# Changing a nanobody against a Vibrio YhcH/YjgK/YiaL family protein

The target is a YhcH/YjgK/YiaL family protein from Vibrio. The site consists mostly of loops, flanked by short stretches of helix and strand.

Target sequence: MLACHFHASDYRALLPALFVRAIDYVVSQDLNALESGRHTIPGIEQDDAFFMILDYQTTAESPVGPEFHHKYCDVQFIIQGEEQFGWAELTDTQHQQLSQEYHYDSQRDICFFDPQLVTLSYQTMSHDQFYLFPPRTAHMPNLSVTKTSQVRKVVIKLKYPA

Starting nanobody: DVQLQESGGGSVQAGGSLTLSCTASGLNVNLFVMGWYRQAPGKERELIATINGYGLPLYKDSVQGRFIITRDNTGDNTKSTVTLQMNRLKPEDTAVYYCNTLNTETGESTWGQGTRVTVSS

Predicted starting complex, target first:
Amino acid sequence: MLACHFHASDYRALLPALFVRAIDYVVSQDLNALESGRHTIPGIEQDDAFFMILDYQTTAESPVGPEFHHKYCDVQFIIQGEEQFGWAELTDTQHQQLSQEYHYDSQRDICFFDPQLVTLSYQTMSHDQFYLFPPRTAHMPNLSVTKTSQVRKVVIKLKYPA
Amino acid sequence: DVQLQESGGGSVQAGGSLTLSCTASGLNVNLFVMGWYRQAPGKERELIATINGYGLPLYKDSVQGRFIITRDNTGDNTKSTVTLQMNRLKPEDTAVYYCNTLNTETGESTWGQGTRVTVSS
Repeated sequence: MLACHFHASDYRALLPALFVRAIDYVVSQDLNALESGRHTIPGIEQDDAFFMILDYQTTAESPVGPEFHHKYCDVQFIIQGEEQFGWAELTDTQHQQLSQEYHYDSQRDICFFDPQLVTLSYQTMSHDQFYLFPPRTAHMPNLSVTKTSQVRKVVIKLKYPA
Repeated sequence: DVQLQESGGGSVQAGGSLTLSCTASGLNVNLFVMGWYRQAPGKERELIATINGYGLPLYKDSVQGRFIITRDNTGDNTKSTVTLQMNRLKPEDTAVYYCNTLNTETGESTWGQGTRVTVSS
């Protein structure tokens, strides 16, 4: 997991150019005015990058468990409300074994697995940062910080490797 | 549209057992997480147990080891029945228990009407 401040320039040199271009476009939008759901990024093929506006209420406990991916990185940042997430780095072996045991869904690019198989670290989302999750970074989002919160959040899906 | 049919519940003394059942239809079972939430008077509704379309169960810590959730899907993946076996019941388990389905693509939930469970000391 990589946490980047929007106003710190280091990520622009560290991330692939396509990722920076997608992030810059999405951040420039009036994100409170966009409809919930999937959106395209002008000049970028949908299979390479797209973003989602999600609206939901947080929960004290995850109903779905931690997730990981094969095809896309997530870039997540909060627009409104309060949220924390759990995360853990998977080895290549864990990623492969969990994908088989817990039935990775190739159409949705997602696998959920038993949280008891990892030790999760927890992070409250800062409104001035984004969080990048490579495919092998397990994450368990949508958790309440102290109480149920209505959240608006961005998820940018970025094909990896770029 | 998703249709839910709940059954089970009732009254039991502390240490007893009850079974809840919920059948969901009108869905693709692989996309939906099913389970139970409960609400005691004056409290917020809380997650108790869930199970995904592939059989991964998740439990609230306070019921771990006492409650067992299982899921049986029809072969055409259009119906799913979940069962919550509640063992070693305590008075603090007294609540209305609600079956829930969660669409993992949209985040939309469907709620049952609720089943009362009363555990007397």

The nanobody initially rests on a nonpolar patch around target Pro63 and Val64 and reaches across to target Arg108. Numbering is sequential along each chain, and residues belong to the binder unless labelled as the target's. All structures and binding effects are computed, not measured.

1. L58F and L102A replace Leu58, which lies against target Val64 and Pro115, and Leu102, which touches target Pro63. Relative to the starting design, the pair is predicted to be highly detrimental to binding. No reliable pose emerges. A bulky ring at one position or lost nonpolar surface at the other could spoil the fit.

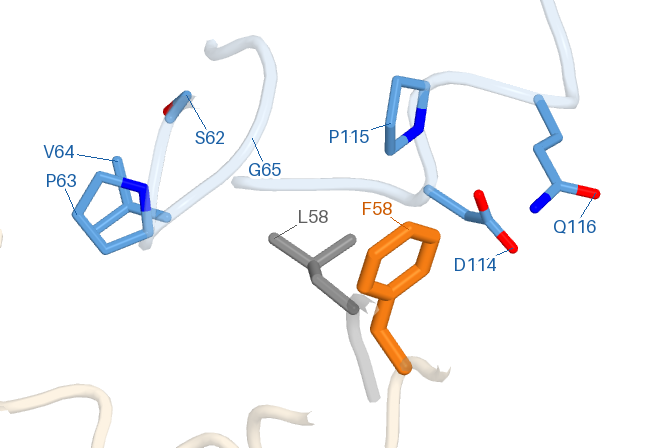
L58F beside target Val64 and Pro115, with the old side chain gray, the new one orange and target residues blue. Each close-up shows one of several predicted models, with close polar atoms joined by dashes; the discussion ignores those that don't recur across predictions.

2. N52D, G107Y and E108Q alter Asn52, which grazes target Phe112, and two CDR3 residues without stable contacts. The predicted effect is favorable, and all three are carried forward. Tyr107 lies against target Tyr56 and Asn142 and hydrogen-bonds to target Glu67, while Gln108 bonds to the backbone of target Asp55. Asp52 has no lasting contact, so the extended CDR3 interface is the likelier explanation.

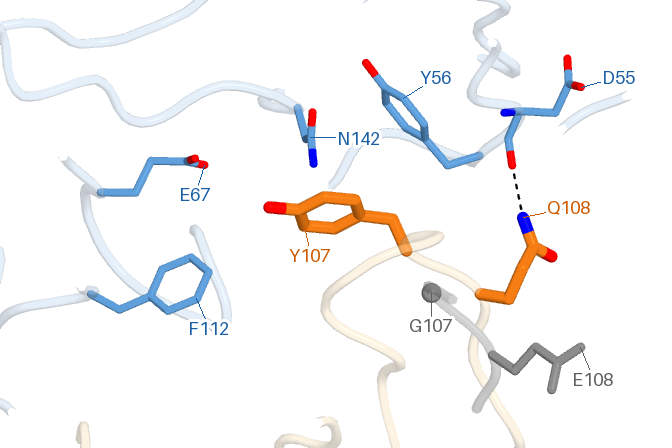
G107Y and E108Q beside target Asp55, Tyr56, Glu67 and Asn142.

3. Y54E and E105D replace a ring touching target His103 and an acid paired with target Arg108. In the model, they disfavor binding and are dropped. Both contacts survive, but Leu58 leaves target Val64. Losing aromatic surface or shortening the acid may shift the binder.

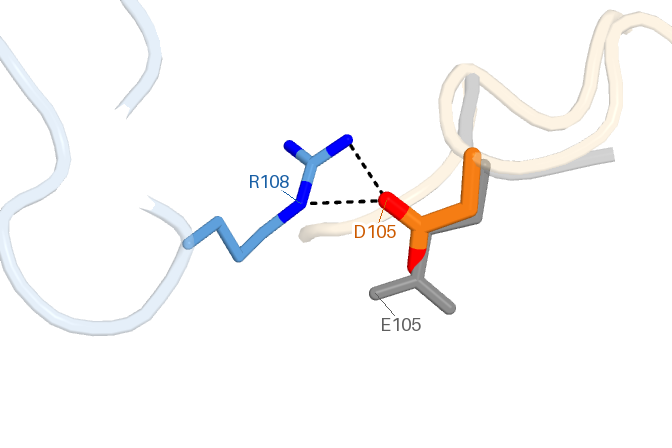
E105D beside target Arg108.

4. L31S, G55R, L58I and Q108R come together. Leu31 touches target Arg108, Gly55 has no stable partner, Leu58 meets target Val64 and Asp114, and Gln108 bonds to target Asp55. If these substitutions are made, binding is expected to be much poorer, so none stays. The bond to target Asp55 persists and Arg55 finds no partner, while Ser31 and Ile58 only skim the surface, suggesting a cost in nonpolar packing.

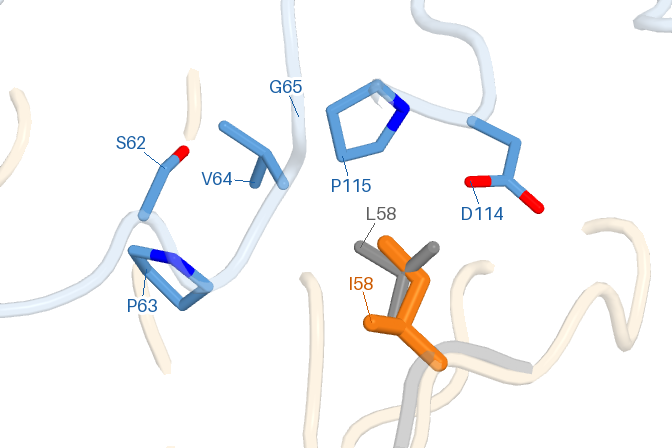
L58I beside target Val64, Gly65 and Asp114.

5. V33P, L58I and L102V change Val33, on target Val64, Leu58, on target Val64 and Asp114, and Leu102, on target Pro63. Put simply, this binder is predicted to stick far less tightly, and it is discarded. Val102 reaches target Pro63 and Val64, but Pro33 and Ile58 loosen from the latter. Thr50 loses its packing and hydrogen bond with target Pro63, and Leu31 leaves target Arg108. Proline and beta-branched side chains may seat poorly here.

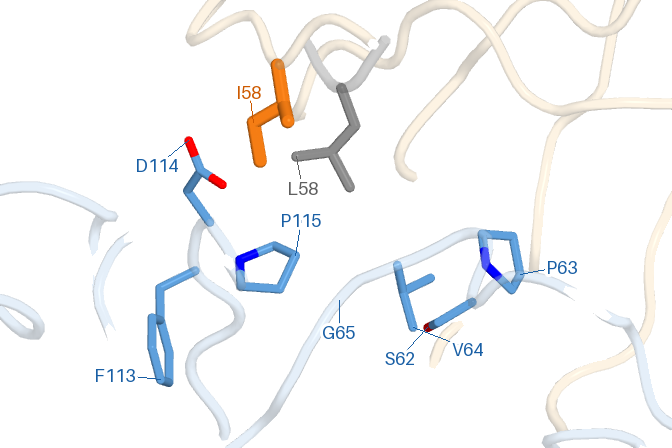
L58I near target Pro63, Val64 and Asp114.

6. L58M and E105G replace the leucine on target Val64 and Asp114 and the acid paired with target Arg108. Relative to the best design so far, they are predicted to be detrimental and are not kept. Met58 preserves leucine's contacts, but glycine cannot form the salt bridge, and Thr50 loses its bond to the backbone of target Pro63. Either loss could contribute.

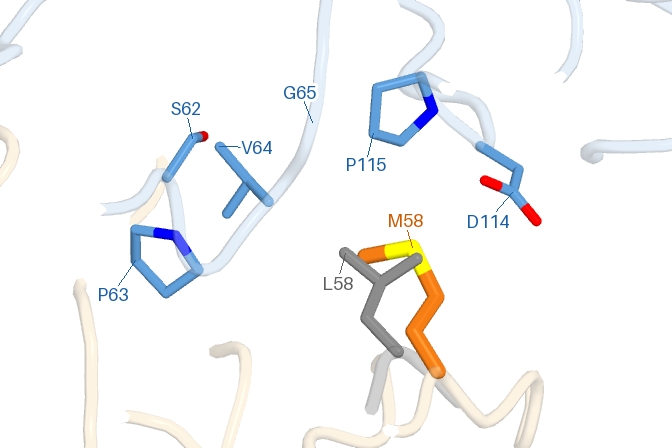
L58M beside target Val64 and Asp114.

7. L31R and T104G alter two neighbors of target Arg108: Leu31 rests against it, while Thr104 hydrogen-bonds to it and touches target Phe112. The computed effect is strongly unfavorable, and both are dropped. Despite new contacts, including a bond from Arg31 to target Gln107, two positive charges now sit close together, and Gly104 hardly reaches the target. Repulsion and lost hydrogen bonds probably outweigh the gains.

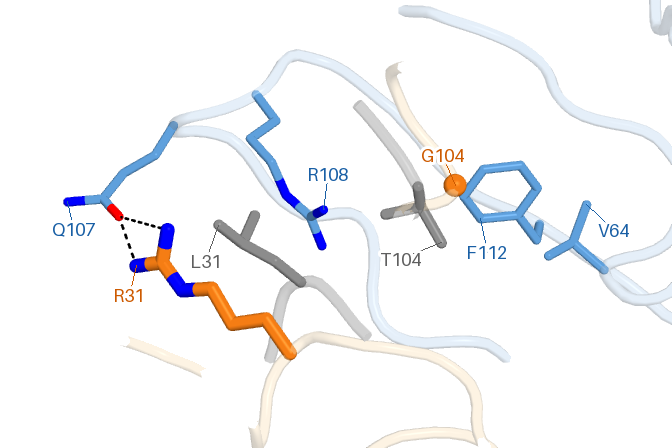
T104G and L31R beside target Gln107, Arg108 and Phe112.

8. T50V, Y54F, L102M and Y107F remove three hydroxyls and exchange a leucine. Thr50 and Leu102 contact target Pro63, Tyr54 meets target His103, and Tyr107 contacts target Tyr56, Glu67 and Asn142. The set disfavors modelled binding and is left behind. Packing largely persists, with Met102 replacing Leu58 against target Val64 and Phe107 adding target Leu54. The hydrogen bonds to target Pro63 and Glu67 vanish, however, and at least one may matter.

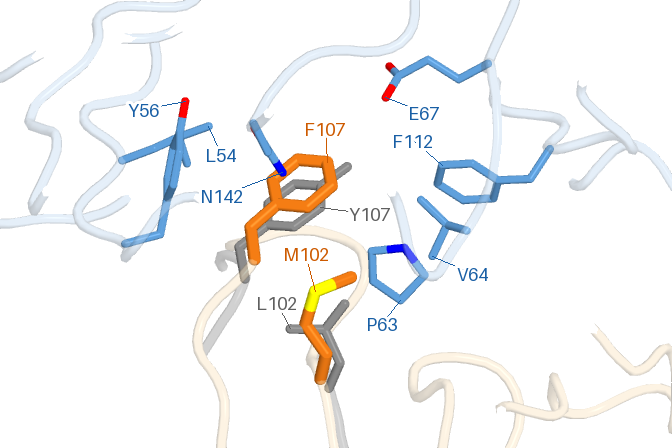
Y107F and L102M beside target Tyr56, Pro63, Val64 and Glu67.

9. V33M, Y54H and L56F change residues touching target Val64, His103 and Tyr102, respectively. If they are made, binding is expected to be poorer, so they are not retained. All three contacts remain, and Phe56 also reaches target His103. The contacts do not explain this result.

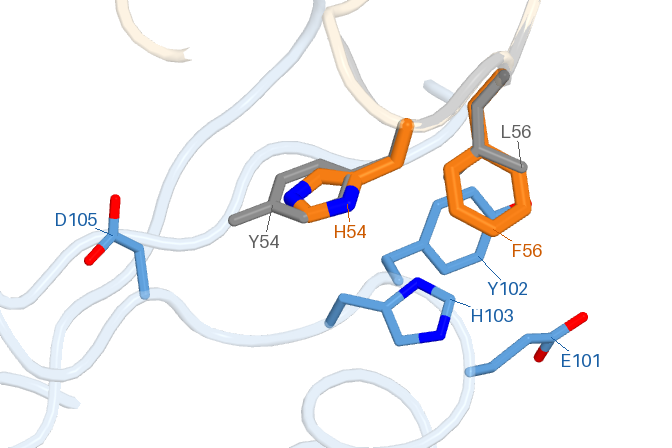
L56F and Y54H beside target Tyr102 and His103.

10. V33A and L102Y shrink the residue on target Val64 and enlarge the one on target Pro63. Put simply, the binder is predicted to stick more tightly, and both are carried forward. Binder Tyr102 covers target Pro63 and Val64 and hydrogen-bonds to target Asn142, perhaps using room freed by Ala33. Tyr54 gains a bond to target Asp105, and Leu58 regains target Pro115. These gains apparently offset the loss of Tyr107's bond to target Glu67 and Thr104's backbone bond to target Arg108.

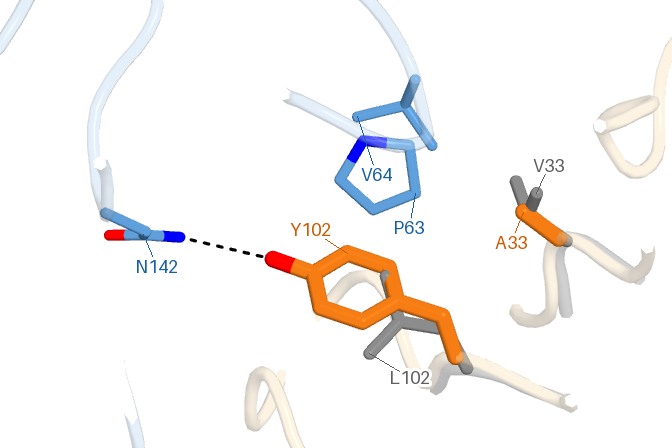
L102Y and V33A beside target Pro63, Val64 and Asn142.

11. L31E, Y54R, L56I and T104Y span all three CDRs. Leu31 contacts target Arg108, Tyr54 target Asp105, Leu56 target Tyr102 and Phe113, and Thr104 target Arg108 and Phe112. Relative to the best design so far, the set is predicted to be highly detrimental and is discarded. Glu31 gains a salt bridge to target Arg108, and Arg54 bonds to the target backbone. Yet the original hydrogen bonds from positions 54 and 104 disappear, along with packing against target Phe113 and Pro115, which plausibly costs more.

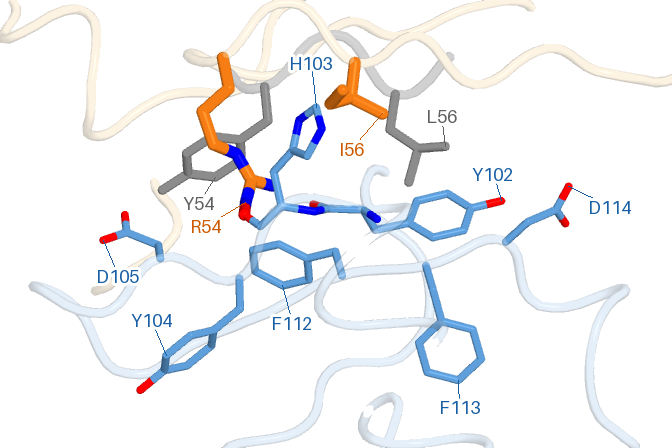
Y54R and L56I beside target Tyr102, His103, Asp105 and Phe113.

12. N30R, F32Y, M34L and P57I change Asn30, which brushes target Arg108, and three residues without lasting contacts. The predicted effect is favorable, and all four are kept. Arg30 forms a salt bridge with target Asp105, Tyr54 bonds to target Arg108, and Tyr54 and Leu56 both reach target Phe112. Charge pairing is a plausible cause, though the other substitutions may help by shaping the loops.

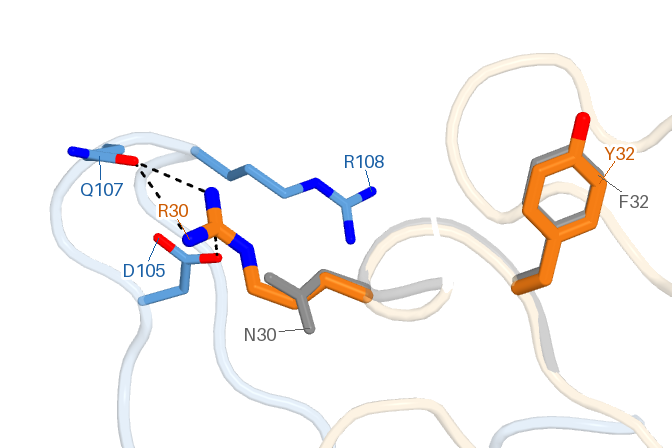
N30R and F32Y near target Asp105, Gln107 and Arg108.

13. G53S, I57P, T104E and E105D are combined. Gly53 and Ile57 lack stable partners, Thr104 holds target Arg108 and Phe112, and Glu105 now only grazes target Leu54 and Arg108. The combination disfavors computed binding and is dropped. Ser53 and both new acids engage target Arg108, but Leu31 and Tyr54 lose it, and Tyr54 also leaves target Phe112. The new partners may displace more useful ones.

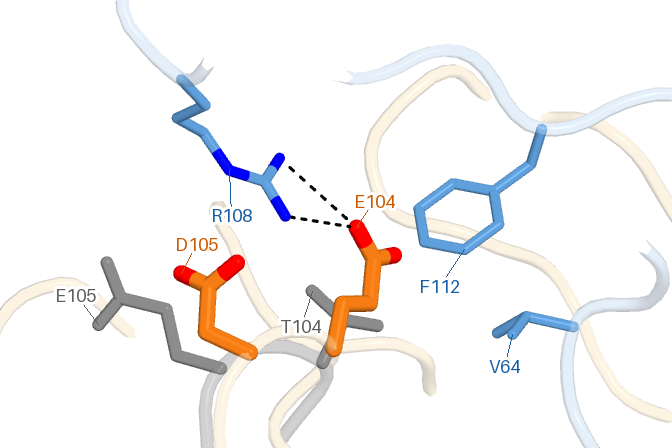
T104E and E105D beside target Arg108 and Phe112.

14. Y102D and Y107L remove the ring on target Pro63 and Val64 and the ring on target Leu54 and Tyr56, both of which also contact target Asn142. If they are made, binding is expected to be much poorer, so the tyrosines stay. The variant cannot be placed reliably. Aspartate probably suits the nonpolar patch badly, and leucine lacks a broad, flat face.

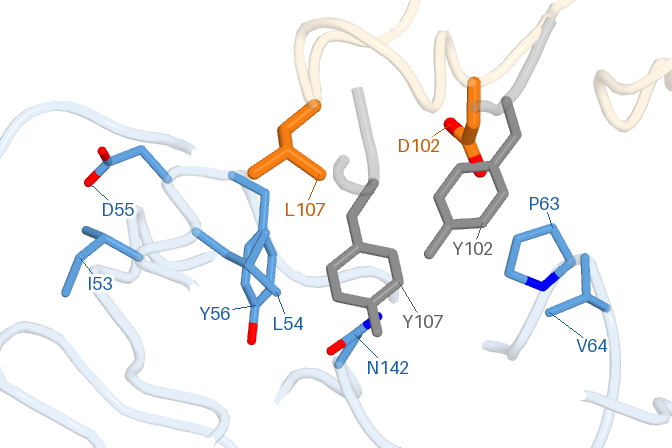
Y107L and Y102D laid onto the earlier design's pose, near target Tyr56, Pro63, Val64 and Asn142.

15. T104E and E105D are tried as a pair, replacing the threonine on target Arg108 and Phe112 and its loosely engaged neighbor. Put simply, the binder is predicted to stick less tightly, and neither is kept. Both acids form salt bridges with target Arg108, but Leu31 loses that residue and Tyr54 loses target Phe112. The pair is thus unfavorable without G53S and I57P too, perhaps because added charge does not repay lost packing.

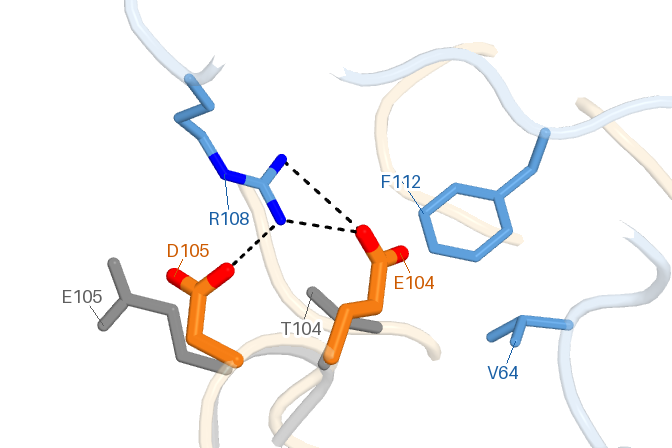
T104E and E105D near target Val64, Arg108 and Phe112.

16. T104W, E105Y and Y107R replace Thr104, on target Arg108 and Phe112, the lightly engaged Glu105, and Tyr107, on target Leu54, Tyr56 and Asn142. Relative to the best design so far, they are predicted to be highly detrimental and are rejected. No dependable pose results. Tryptophan may be too large, and arginine may substitute poorly for the ring.

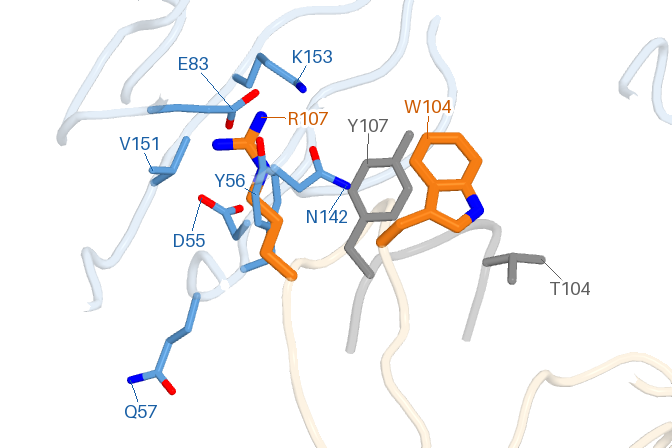
T104W and Y107R laid onto the earlier design's pose, near target Asp55, Tyr56 and Asn142.

17. T106K and Y107R replace Thr106, which skims target Leu54 through Tyr56, and the ring on target Leu54, Tyr56 and Asn142. The predicted effect is strongly unfavorable, and both are dropped. The pose is again uncertain, but adjacent positive charges seem ill suited to a surface that accommodates aromatic packing.

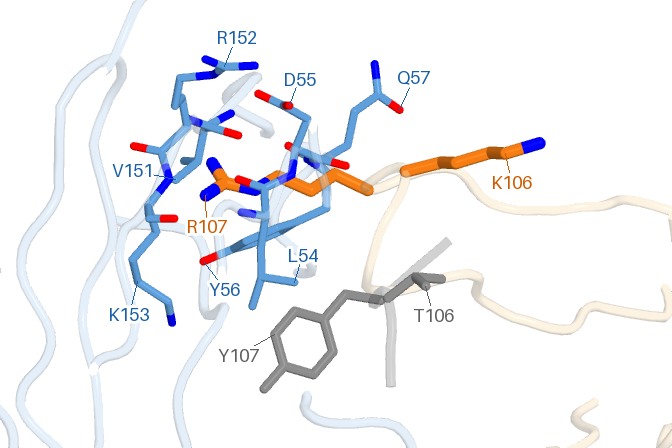
Y107R and T106K laid onto the earlier design's pose, near target Leu54, Tyr56 and Lys153.

The overall best design comes from trial 12 and carries N30R, F32Y, V33A, M34L, N52D, P57I, L102Y, G107Y and E108Q. It is predicted to bind far better than the start, with a confidently modelled interface.

Final sequence: DVQLQESGGGSVQAGGSLTLSCTASGLNVRLYALGWYRQAPGKERELIATIDGYGLILYKDSVQGRFIITRDNTGDNTKSTVTLQMNRLKPEDTAVYYCNTYNTETYQSTWGQGTRVTVSS

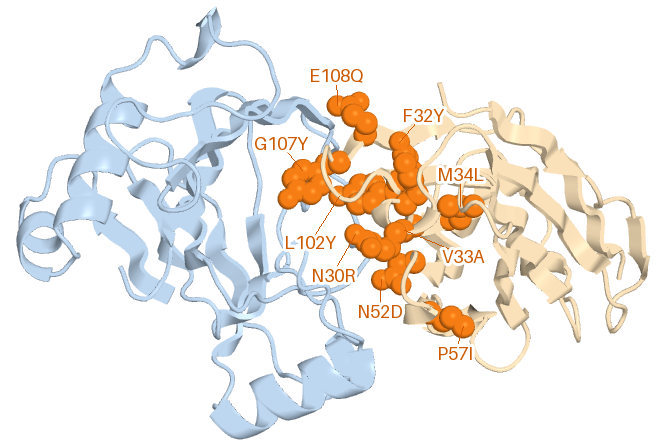
The final complex, with the target pale blue, the binder pale orange and side chains that differ from the start as orange spheres.

The predictions favor tyrosines at binder positions 102 and 107, one covering target Pro63 and Val64 and the other target Leu54 and Tyr56, with a small residue at 33. Leucines at 31, 56 and 58 supply nonpolar packing, while Thr50 and Gln108 hydrogen-bond to the target backbone. Around target Asp105 and Arg108, the preferred combination is a positive Arg30, an aromatic, hydrogen-bonding Tyr54 and a compact, polar Thr104.

The predictions disfavor variants that reshape Leu58, replace Thr104, remove the interface tyrosines, put positive charge at 31, or add salt bridges to target Arg108 at the expense of packing. Because every trial combines substitutions, these preferences are firmer for the combinations than for any single residue.